# Editing a minibinder against a bacterial HAD family phosphatase

The starting design was a 66-residue minibinder that laid its second and third helices across a patch of helices and loops on a bacterial HAD family phosphatase. Every structure and outcome here was computed by a predictive model, and none was measured.

Target sequence: MIEAVIFDMDGLMVDTESFYTQAITEVANKRGREFTLKLKQEMMGRQGIESMTIFKEQLELEETPLELLEERSKIFGGLLNASRIEPLPGLLKLLDELRKEGIRRAIASSSKRCWIEIIVSRFGLDGEFEVIVSGDDVRYGKPDPEIYLLTARRLGLSPENCLVLEDAPVGVIAAKKAGMYCIVCPNQFSQGLDFSLADTVVNSLEDVTLNLITNLTES

Starting binder: MTPEEAERLMERFLRESLGAGKTLDEILDQLEEIMIAAKNAGDKPLYEAAYAVWRRVWARDLRERQ

In silico complex, binder last:
């Protein structure tokens, strides 16, 4: 029986992957380099320092991953602050349905805690999530299961009673390694990637219904 | 510290905690504090040793709840 739903944030609750793409494209363009979808897909869903390590190595840049991460983070923060952001379709309805059924809600995101808190507050969702685990809370990012294991521990739940909602392959791998159920909702940047490990693939959070959730544990 | 020193330290921590009658929840909470401190100090071997013990203790806790 699913007792909690654990949400990834970027590219699932909110289209921040477009902001990350814009920020990283600017960093690459300043150095005469091109930022491709293929490189984006290799970086997606990982901790920031890990993503920028891949970025540095693939584009053969001189700067350290930390220097690149700081530059990208400054641009991303500016975009987030200057932009109107909206919950992705189906998020608010799903949260309401989960609350009414007594299904607990948590966030496990590779992002910094400060960005998670900004987004949650802007959506009017203060107090909605019992547990928030950020990239700041773990040493090993997705696809390592640490973030999901820590989330379940803080909920006091067995992993088999947890459902993860994800948008990226590294997140699906992390969830399954943690022993959890995983529904994946690919975004515009993760369409067509390998989600064969996920228990279900949906096109939108609008398709994540209580019946779908209940049916995950009935086989 | 070295990986070997970290492993010995965390195994001693676990052995002494169990011998002192701490609950598995108390041990997990303390391991999480050690992991945070190790991360902040940049002590990778200590973090890895604490995380390994944390996973073992939590797996035991889950089995005992069944």
């Amino acid at each position: 029986m699913i007792e909690a739903v654990i949400f990834d944030m970027d590219g699932l609750m909110v289209d921040t992957e477009s902001f990350y793409t814009q920020a990283i494209t600017e960093v690459a363009n300043k150095r005469g380099r091109e930022f491709t979808l293929k490189l984006k897909q290799e970086m997606m869903g990982r901790q920031g320092i890990e993503s920028m390590t891949i970025f540095k190595e693939q584009l053969e840049l001189e700067e350290t991953p930390l220097e690149l991460l700081e530059e990208r983070s400054k641009i991303f923060g500016g975009l987030l602050n200057a932009s109107r952001i909206e919950p992705l379709p189906g998020l608010l309805k799903l949260l309401d349905e989960l609350r009414k059924e007594g299904i607990r809600r948590a966030i496990a995101s590779s992002s910094k805690r400060c960005w998670i808190e900004i987004i949650v507050s802007r959506f009017g969702l203060d107090g909605e999530f019992e547990v928030i685990v950020s990239g700041d809370d773990v040493r090993y990012g997705k696809p390592d299961p640490e973030i999901y294991l820590l989330t379940a521990r803080r909920l006091g739940l067995s992993p088999e009673n947890c459902l993860v909602l994800e948008d990226a392959p590294v997140g699906v791998i992390a969830a399954k390694k943690a022993g959890m159920y995983c529904i994946v909702c690919p975004n515009q940047f993760s369409q067509g990637l390998d989600f064969s490990l996920a228990d279900t693939v949906v096109n939108s959070l609008e398709d994540v219904t209580l019946n779908l959730i209940t049916n995950l544990t009935e086989s | 510290m070295t990986p070997e020193e970290a492993e010995r330290l965390m195994e001693r921590f676990l052995r002494e905690s169990l011998g002192a009658g701490k609950t598995l929840d108390e041990i997990l909470d303390q391991l999480e504090e050690i992991m945070i401190a190790a991360k902040n100090a940049g002590d990778k071997p200590l973090y890895e040793a604490a995380y390994a013990v944390w996973r073992r203790v939590w797996a035991r806790d889950l089995r005992e709840r069944q």

Residues numbered above 100 belong to the target, and the rest to the binder. At one end of the interface, the binder's Tyr47 and Tyr51 lay against the target's Tyr140 and Glu146, with Arg139 close by. At the other, Trp54 and Trp58 covered the target helix carrying Leu149 and Arg153, while Asp25 and Asp29 formed salt bridges to that arginine.

Each round edited the best design so far, the reference, and was compared with it.

## Round 1: Isoleucine in place of Arg55

We begin with isoleucine in place of Arg55, which only grazed the target's Leu149. The variant scored below the reference and was set aside. It could not be placed reliably on the target, and so faint an original contact does not explain the loss.

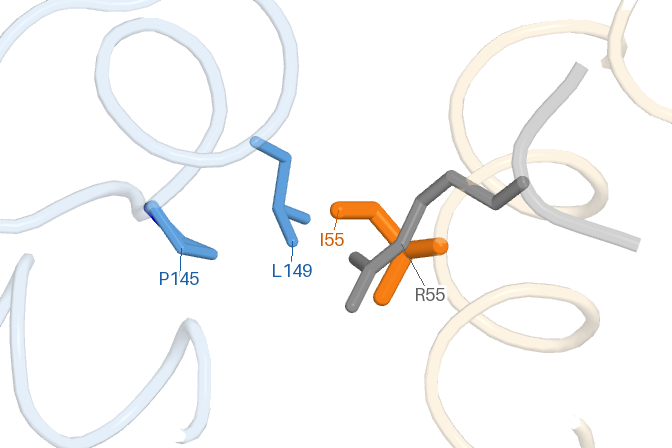
Isoleucine in place of Arg55, with the old side chain gray, the new one orange and the target's Pro145 and Leu149 blue. Only one of the repeated predictions is pictured each time, with dashes for its possible hydrogen bonds; the discussion ignores those that don't recur across predictions.

## Round 2: Leucine in place of Tyr51

Tyr51 rested on Tyr140 and Glu146 and hydrogen-bonded to Asp144. With leucine in its place, predicted affinity decreased sharply, so tyrosine stayed. No dependable pose emerged. Leucine has neither a flat ring nor a hydroxyl, and either could have been missed.

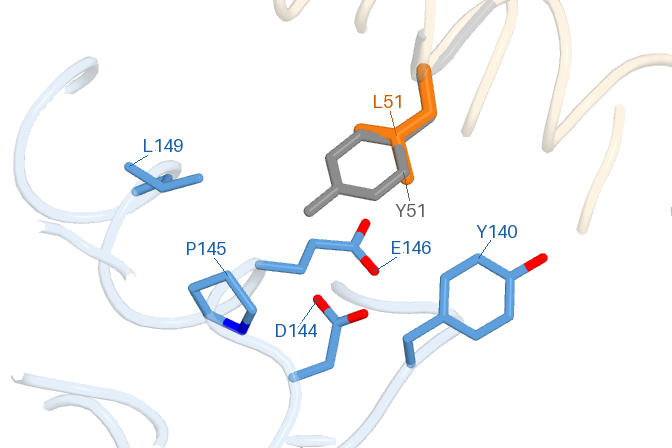
Leucine in place of Tyr51, laid onto the earlier pose beside the target's Tyr140, Asp144 and Glu146.

## Round 3: Phenylalanine in place of Trp58

Next came phenylalanine in place of Trp58, whose rings touched Leu149, Ala152, Arg153 and Pro159. This design scored above the reference and replaced it.

Phe58 kept Ala152 and Arg153, while on the second helix Glu32 lost its packing against Leu150, and Lys39 against Val138. The smaller ring may have fitted more comfortably, although the contacts alone do not account for the gain.

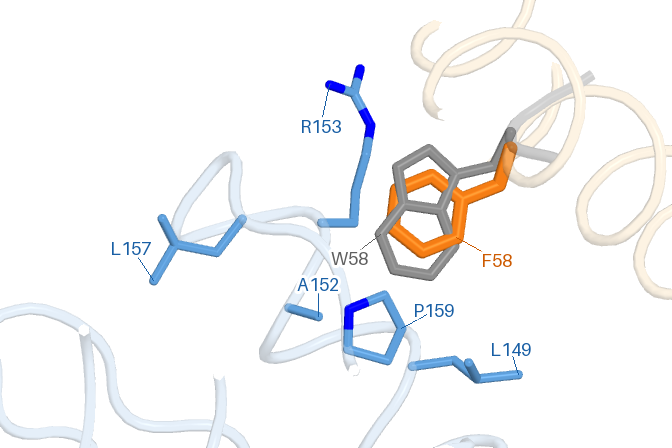
Phenylalanine in place of Trp58, among the target's Leu149, Ala152, Arg153 and Pro159.

## Round 4: Histidine in place of Lys44

Lys44 lay against the target's Arg139, which is also positively charged. Histidine in its place increased predicted affinity, and the edit was carried forward.

His44 still leaned on Arg139 and now hydrogen-bonded to it. Because histidine is mostly uncharged at neutral pH, it probably relieved a repulsion while offering the arginine an acceptor.

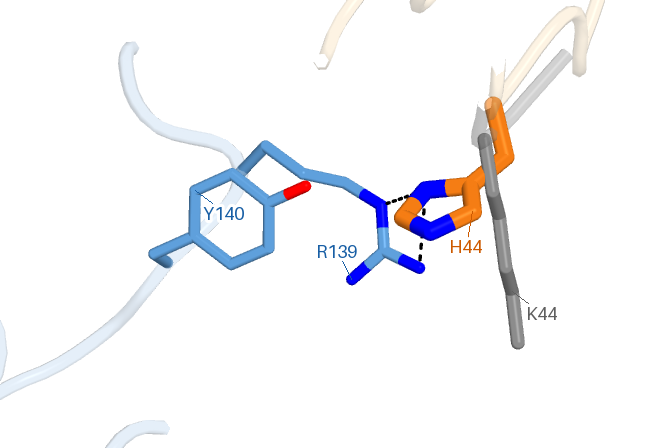
Histidine in place of Lys44, beside the target's Arg139 and Tyr140.

## Round 5: Histidine in place of Tyr47

Tyr47 nestled among Arg139, Tyr140 and Glu146, hydrogen-bonding to Glu146 and to the backbone of Arg139. With histidine in its place, the design scored about level with the reference, which kept its tyrosine.

His47 lost the backbone bond but still packed against Arg139 and Tyr140 and bonded to Glu146, and Lys39 gained contact with Arg139. A smaller polar ring apparently did much the same job.

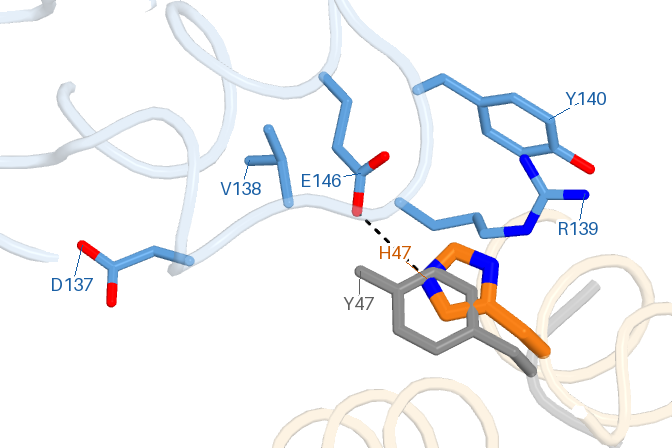
Histidine in place of Tyr47, near the target's Arg139, Tyr140 and Glu146.

## Round 6: Aspartate in place of Glu32, arginine in place of Tyr47

This round paired aspartate in place of Glu32 with arginine in place of Tyr47. In the current reference, Glu32 touched Leu150 and formed a salt bridge with Arg153, while Tyr47 held Arg139, Tyr140 and Glu146. The pair scored far below the reference and was dropped.

The binder's position became uncertain. Arginine may have been repelled by Arg139, or aspartate may have lacked reach, but the effects cannot be separated.

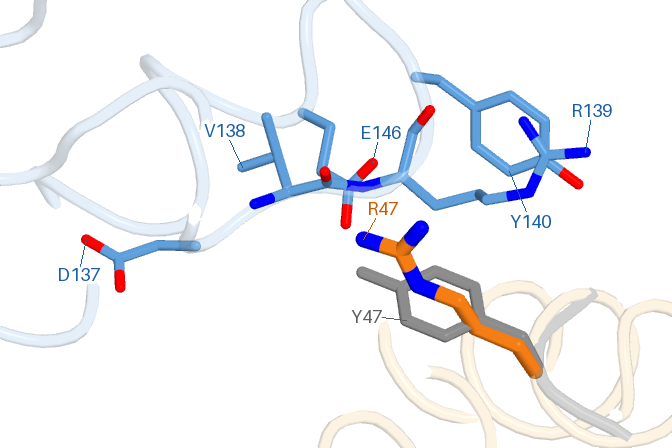
Arginine in place of Tyr47, superimposed on the earlier pose with the target's Arg139, Tyr140 and Glu146.

## Round 7: Glutamate in place of Arg55, serine in place of Phe58

Glutamate went in place of Arg55, which now rested on Leu149, and serine in place of Phe58, which in this reference touched Leu149, Ala152, Arg153 and Pro159. Predicted affinity decreased steeply, and neither edit was kept.

There was no trustworthy pose to inspect. Losing the ring plausibly uncovered a nonpolar patch, though the reversed charge at position 55 may also have mattered.

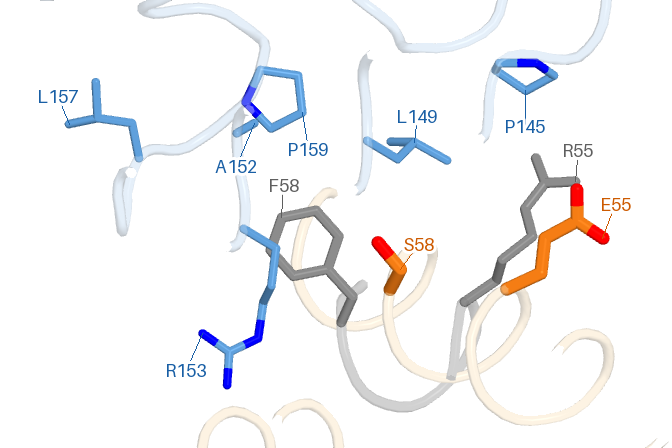
Serine in place of Phe58 and glutamate in place of Arg55, with the target's Leu149, Ala152, Arg153 and Pro159.

## Round 8: Phenylalanine in place of Glu32, alanine in place of Tyr47

Here phenylalanine stood in place of Glu32, the neighbour of Leu150 and Arg153, and alanine in place of Tyr47, the neighbour of Arg139, Tyr140 and Glu146. The design scored far below the reference and was discarded.

No clear binding arrangement was predicted. One edit removed a salt-bridging acid and the other a well-packed ring, so either could have been responsible.

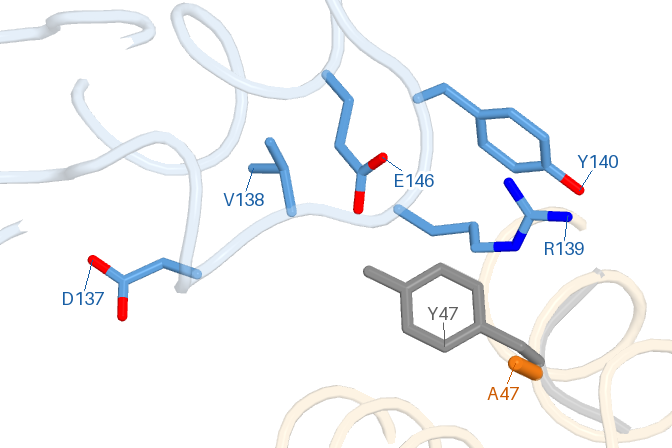
Alanine in place of Tyr47, overlaid on the earlier pose near the target's Arg139, Tyr140 and Glu146.

## Round 9: Asparagine in place of Tyr47

What about asparagine alone in place of Tyr47, again facing Arg139, Tyr140 and Glu146? A large decrease in predicted affinity left the reference unchanged.

The new contacts could not be established. Asparagine can form hydrogen bonds much as histidine does, so their different outcomes suggest that this position needed a ring's shape and reach as well.

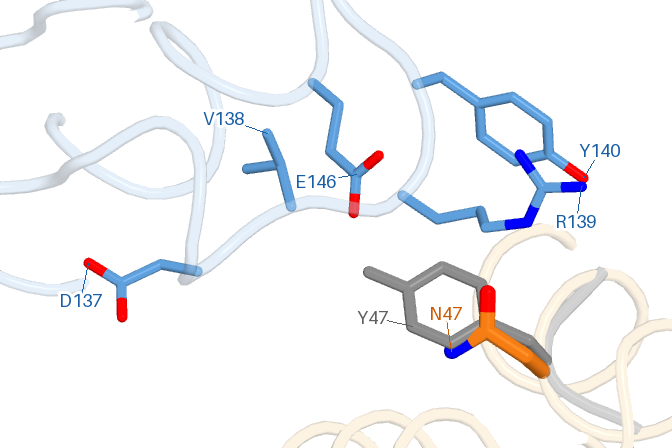
Asparagine in place of Tyr47, set onto the earlier pose beside the target's Arg139, Tyr140 and Glu146.

## Round 10: Aspartate in place of Glu48

By now Glu48 only brushed the target's Tyr140. With aspartate in its place, the design scored above the reference and took over from it.

Asp48 formed a salt bridge with Arg139, and both packed against Tyr140 and hydrogen-bonded to it. The charge was unchanged, so the likely benefit was geometric: a side chain one carbon shorter held its carboxylate where the target's loop could use it.

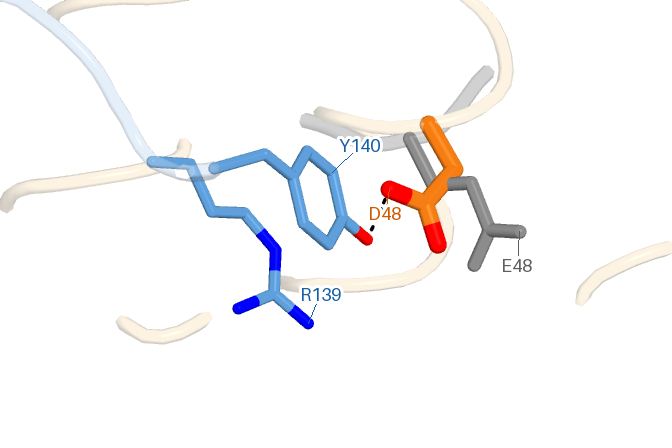
Aspartate in place of Glu48, next to the target's Arg139 and Tyr140.

## Round 11: Leucine in place of Trp54

Trp54 spanned Leu149, Leu150 and Arg153. Leucine in its place decreased predicted affinity, and tryptophan was retained.

Leu54 reached only Leu149. Asp25 also lost its hold on Arg153, and Tyr47 its packing against Tyr140. New contacts from Glu32 to Arg153 and Arg154, and from Tyr51 to Asp144, evidently did not compensate. The broad indole probably helped seat the whole binder.

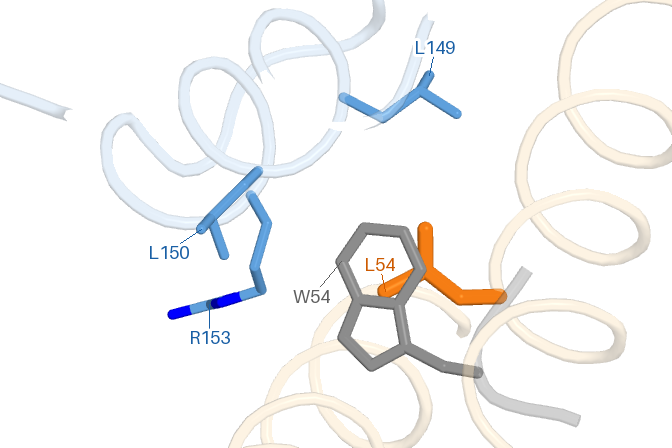
Leucine in place of Trp54, with the target's Leu149, Leu150 and Arg153.

## Round 12: Aspartate in place of Tyr47

Aspartate was then tried in place of Tyr47, which still touched Arg139, Tyr140 and Glu146. It scored far below the reference and went no further.

The modelled complex was too uncertain to read. Although Arg139 offered an opposite charge, aspartate lacks a ring and would have sat near the acidic Glu146, both plausible costs.

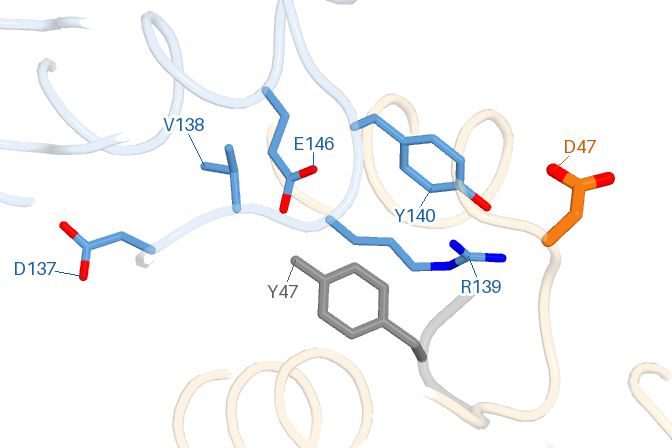
Aspartate in place of Tyr47, laid over the earlier pose with the target's Arg139, Tyr140 and Glu146.

## Round 13: Arginine in place of Glu32, leucine in place of Arg55

Arginine in place of Glu32, the salt-bridge partner of Arg153, came together with leucine in place of Arg55, which lay on Leu149. Predicted affinity decreased greatly, and the reference stood.

This variant had no reliable pose. A positive charge facing Arg153 could have been repelled, but replacing Arg55 alone had already hurt in round 1, so neither edit can be singled out.

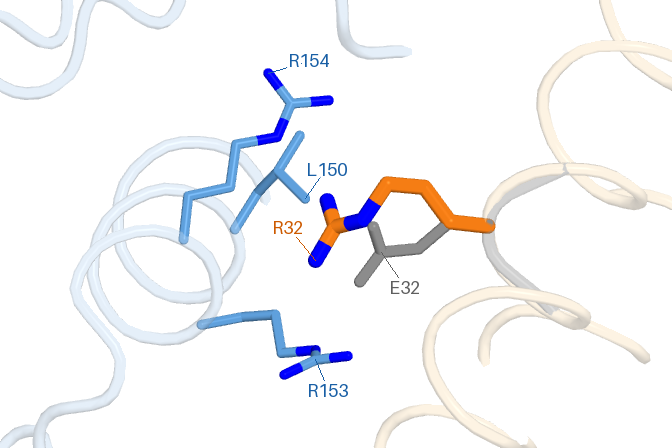
Arginine in place of Glu32, superimposed on the earlier pose near the target's Leu150, Arg153 and Arg154.

## Round 14: Leucine in place of Ile36, histidine in place of Tyr47

Leucine went in place of Ile36, which had no consistent target contact, and histidine in place of Tyr47, beside Arg139, Tyr140 and Glu146. The combination scored above the reference, and both edits were carried forward.

Leu36 lightly touched Asp136 and Asp137, and His47 repeated its contacts from round 5. Glu32 gained packing against Leu150 and Lys39 against Arg139, while Leu62 lost Pro159. Histidine alone had been neutral, which hints at a role for leucine, but that comparison predated Asp48, so the gain belongs to the pair.

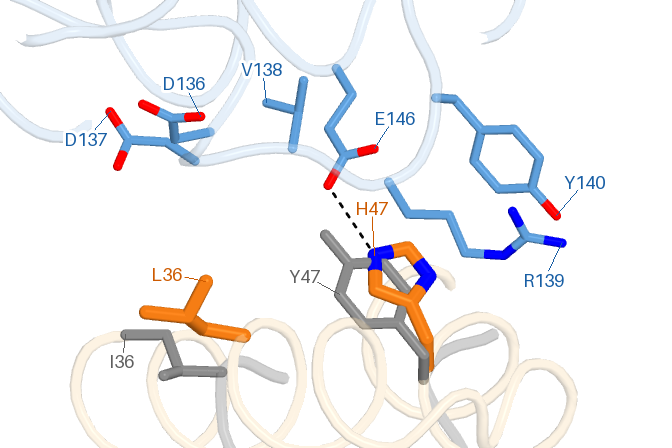
Histidine in place of Tyr47 and leucine in place of Ile36, with the target's Asp136, Asp137, Arg139, Tyr140 and Glu146.

## Round 15: Tyrosine in place of Phe58

Phe58 now sat against Ala152, Arg153 and Pro159. Tyrosine in its place left predicted affinity essentially unchanged, so phenylalanine stayed.

Tyr58 preserved that packing and added hydrogen bonds to the backbones of Arg153 and Leu157, while Tyr51 lost its packing against Tyr140. The new bonds may only have repaid that loss and the cost of taking a hydroxyl out of water.

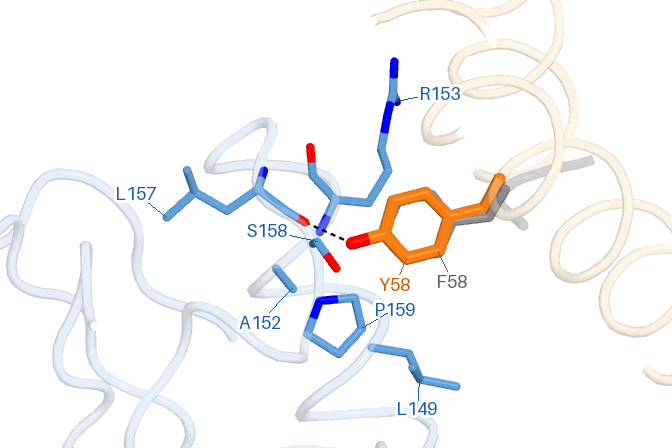
Tyrosine in place of Phe58, among the target's Ala152, Arg153, Leu157 and Pro159.

## Round 16: Glutamine in place of Leu36

Leu36 skimmed Asp136 and Asp137. With glutamine in its place, the design scored below the reference, and leucine remained.

Gln36 touched the same aspartates just as lightly, so the contacts leave the decrease unexplained. Perhaps leucine better supported the binder's own packing.

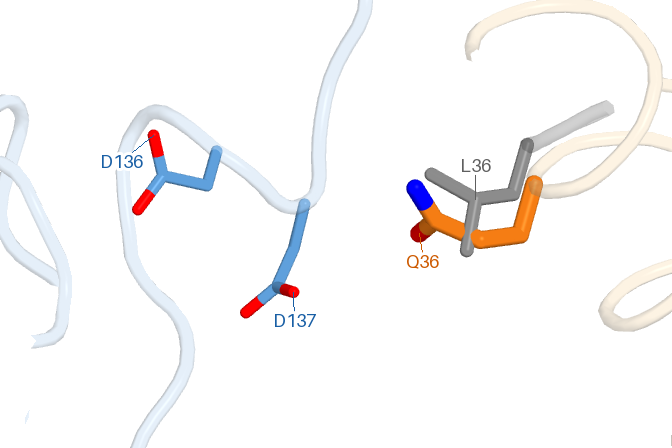
Glutamine in place of Leu36, near the target's Asp136 and Asp137.

## The best design and what this target wants

The best design came from round 14. Carrying Leu36, His44, His47, Asp48 and Phe58, it scored far above the start, and its interface was predicted with confidence.

Final binder: MTPEEAERLMERFLRESLGAGKTLDEILDQLEEIMLAAKNAGDHPLHDAAYAVWRRVFARDLRERQ

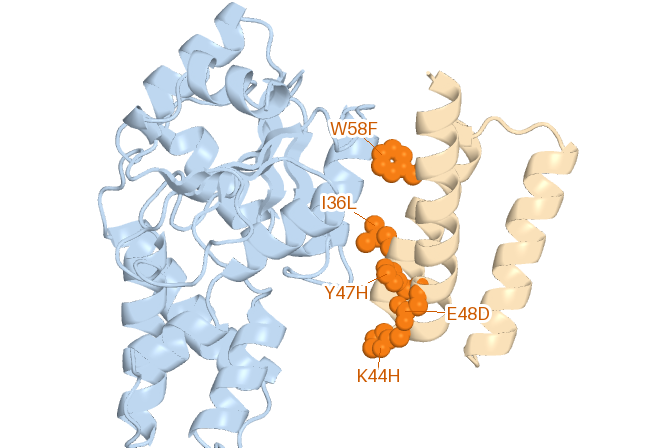
The whole final complex, with the target pale blue, the binder pale orange and the side chains that differ from the start as orange spheres.

The predictions favored a row of rings along the binder's third helix: histidine or tyrosine at 47, tyrosine at 51, tryptophan at 54, and phenylalanine or tyrosine at 58. Around the target's Arg139, they preferred histidine to lysine at 44 and aspartate to glutamate at 48. Acids at 25, 29 and 32 met the target's Arg153, though none was tested alone. Leucine at 36 and arginine at 55 were favored for less obvious reasons.

The clearest thing to avoid, by these predictions, was a side chain without a ring at 47, 51 or 54. Added hydrogen bonds did not guarantee a gain, and neither did bulk, since tryptophan suited position 54 while a smaller ring did better at 58.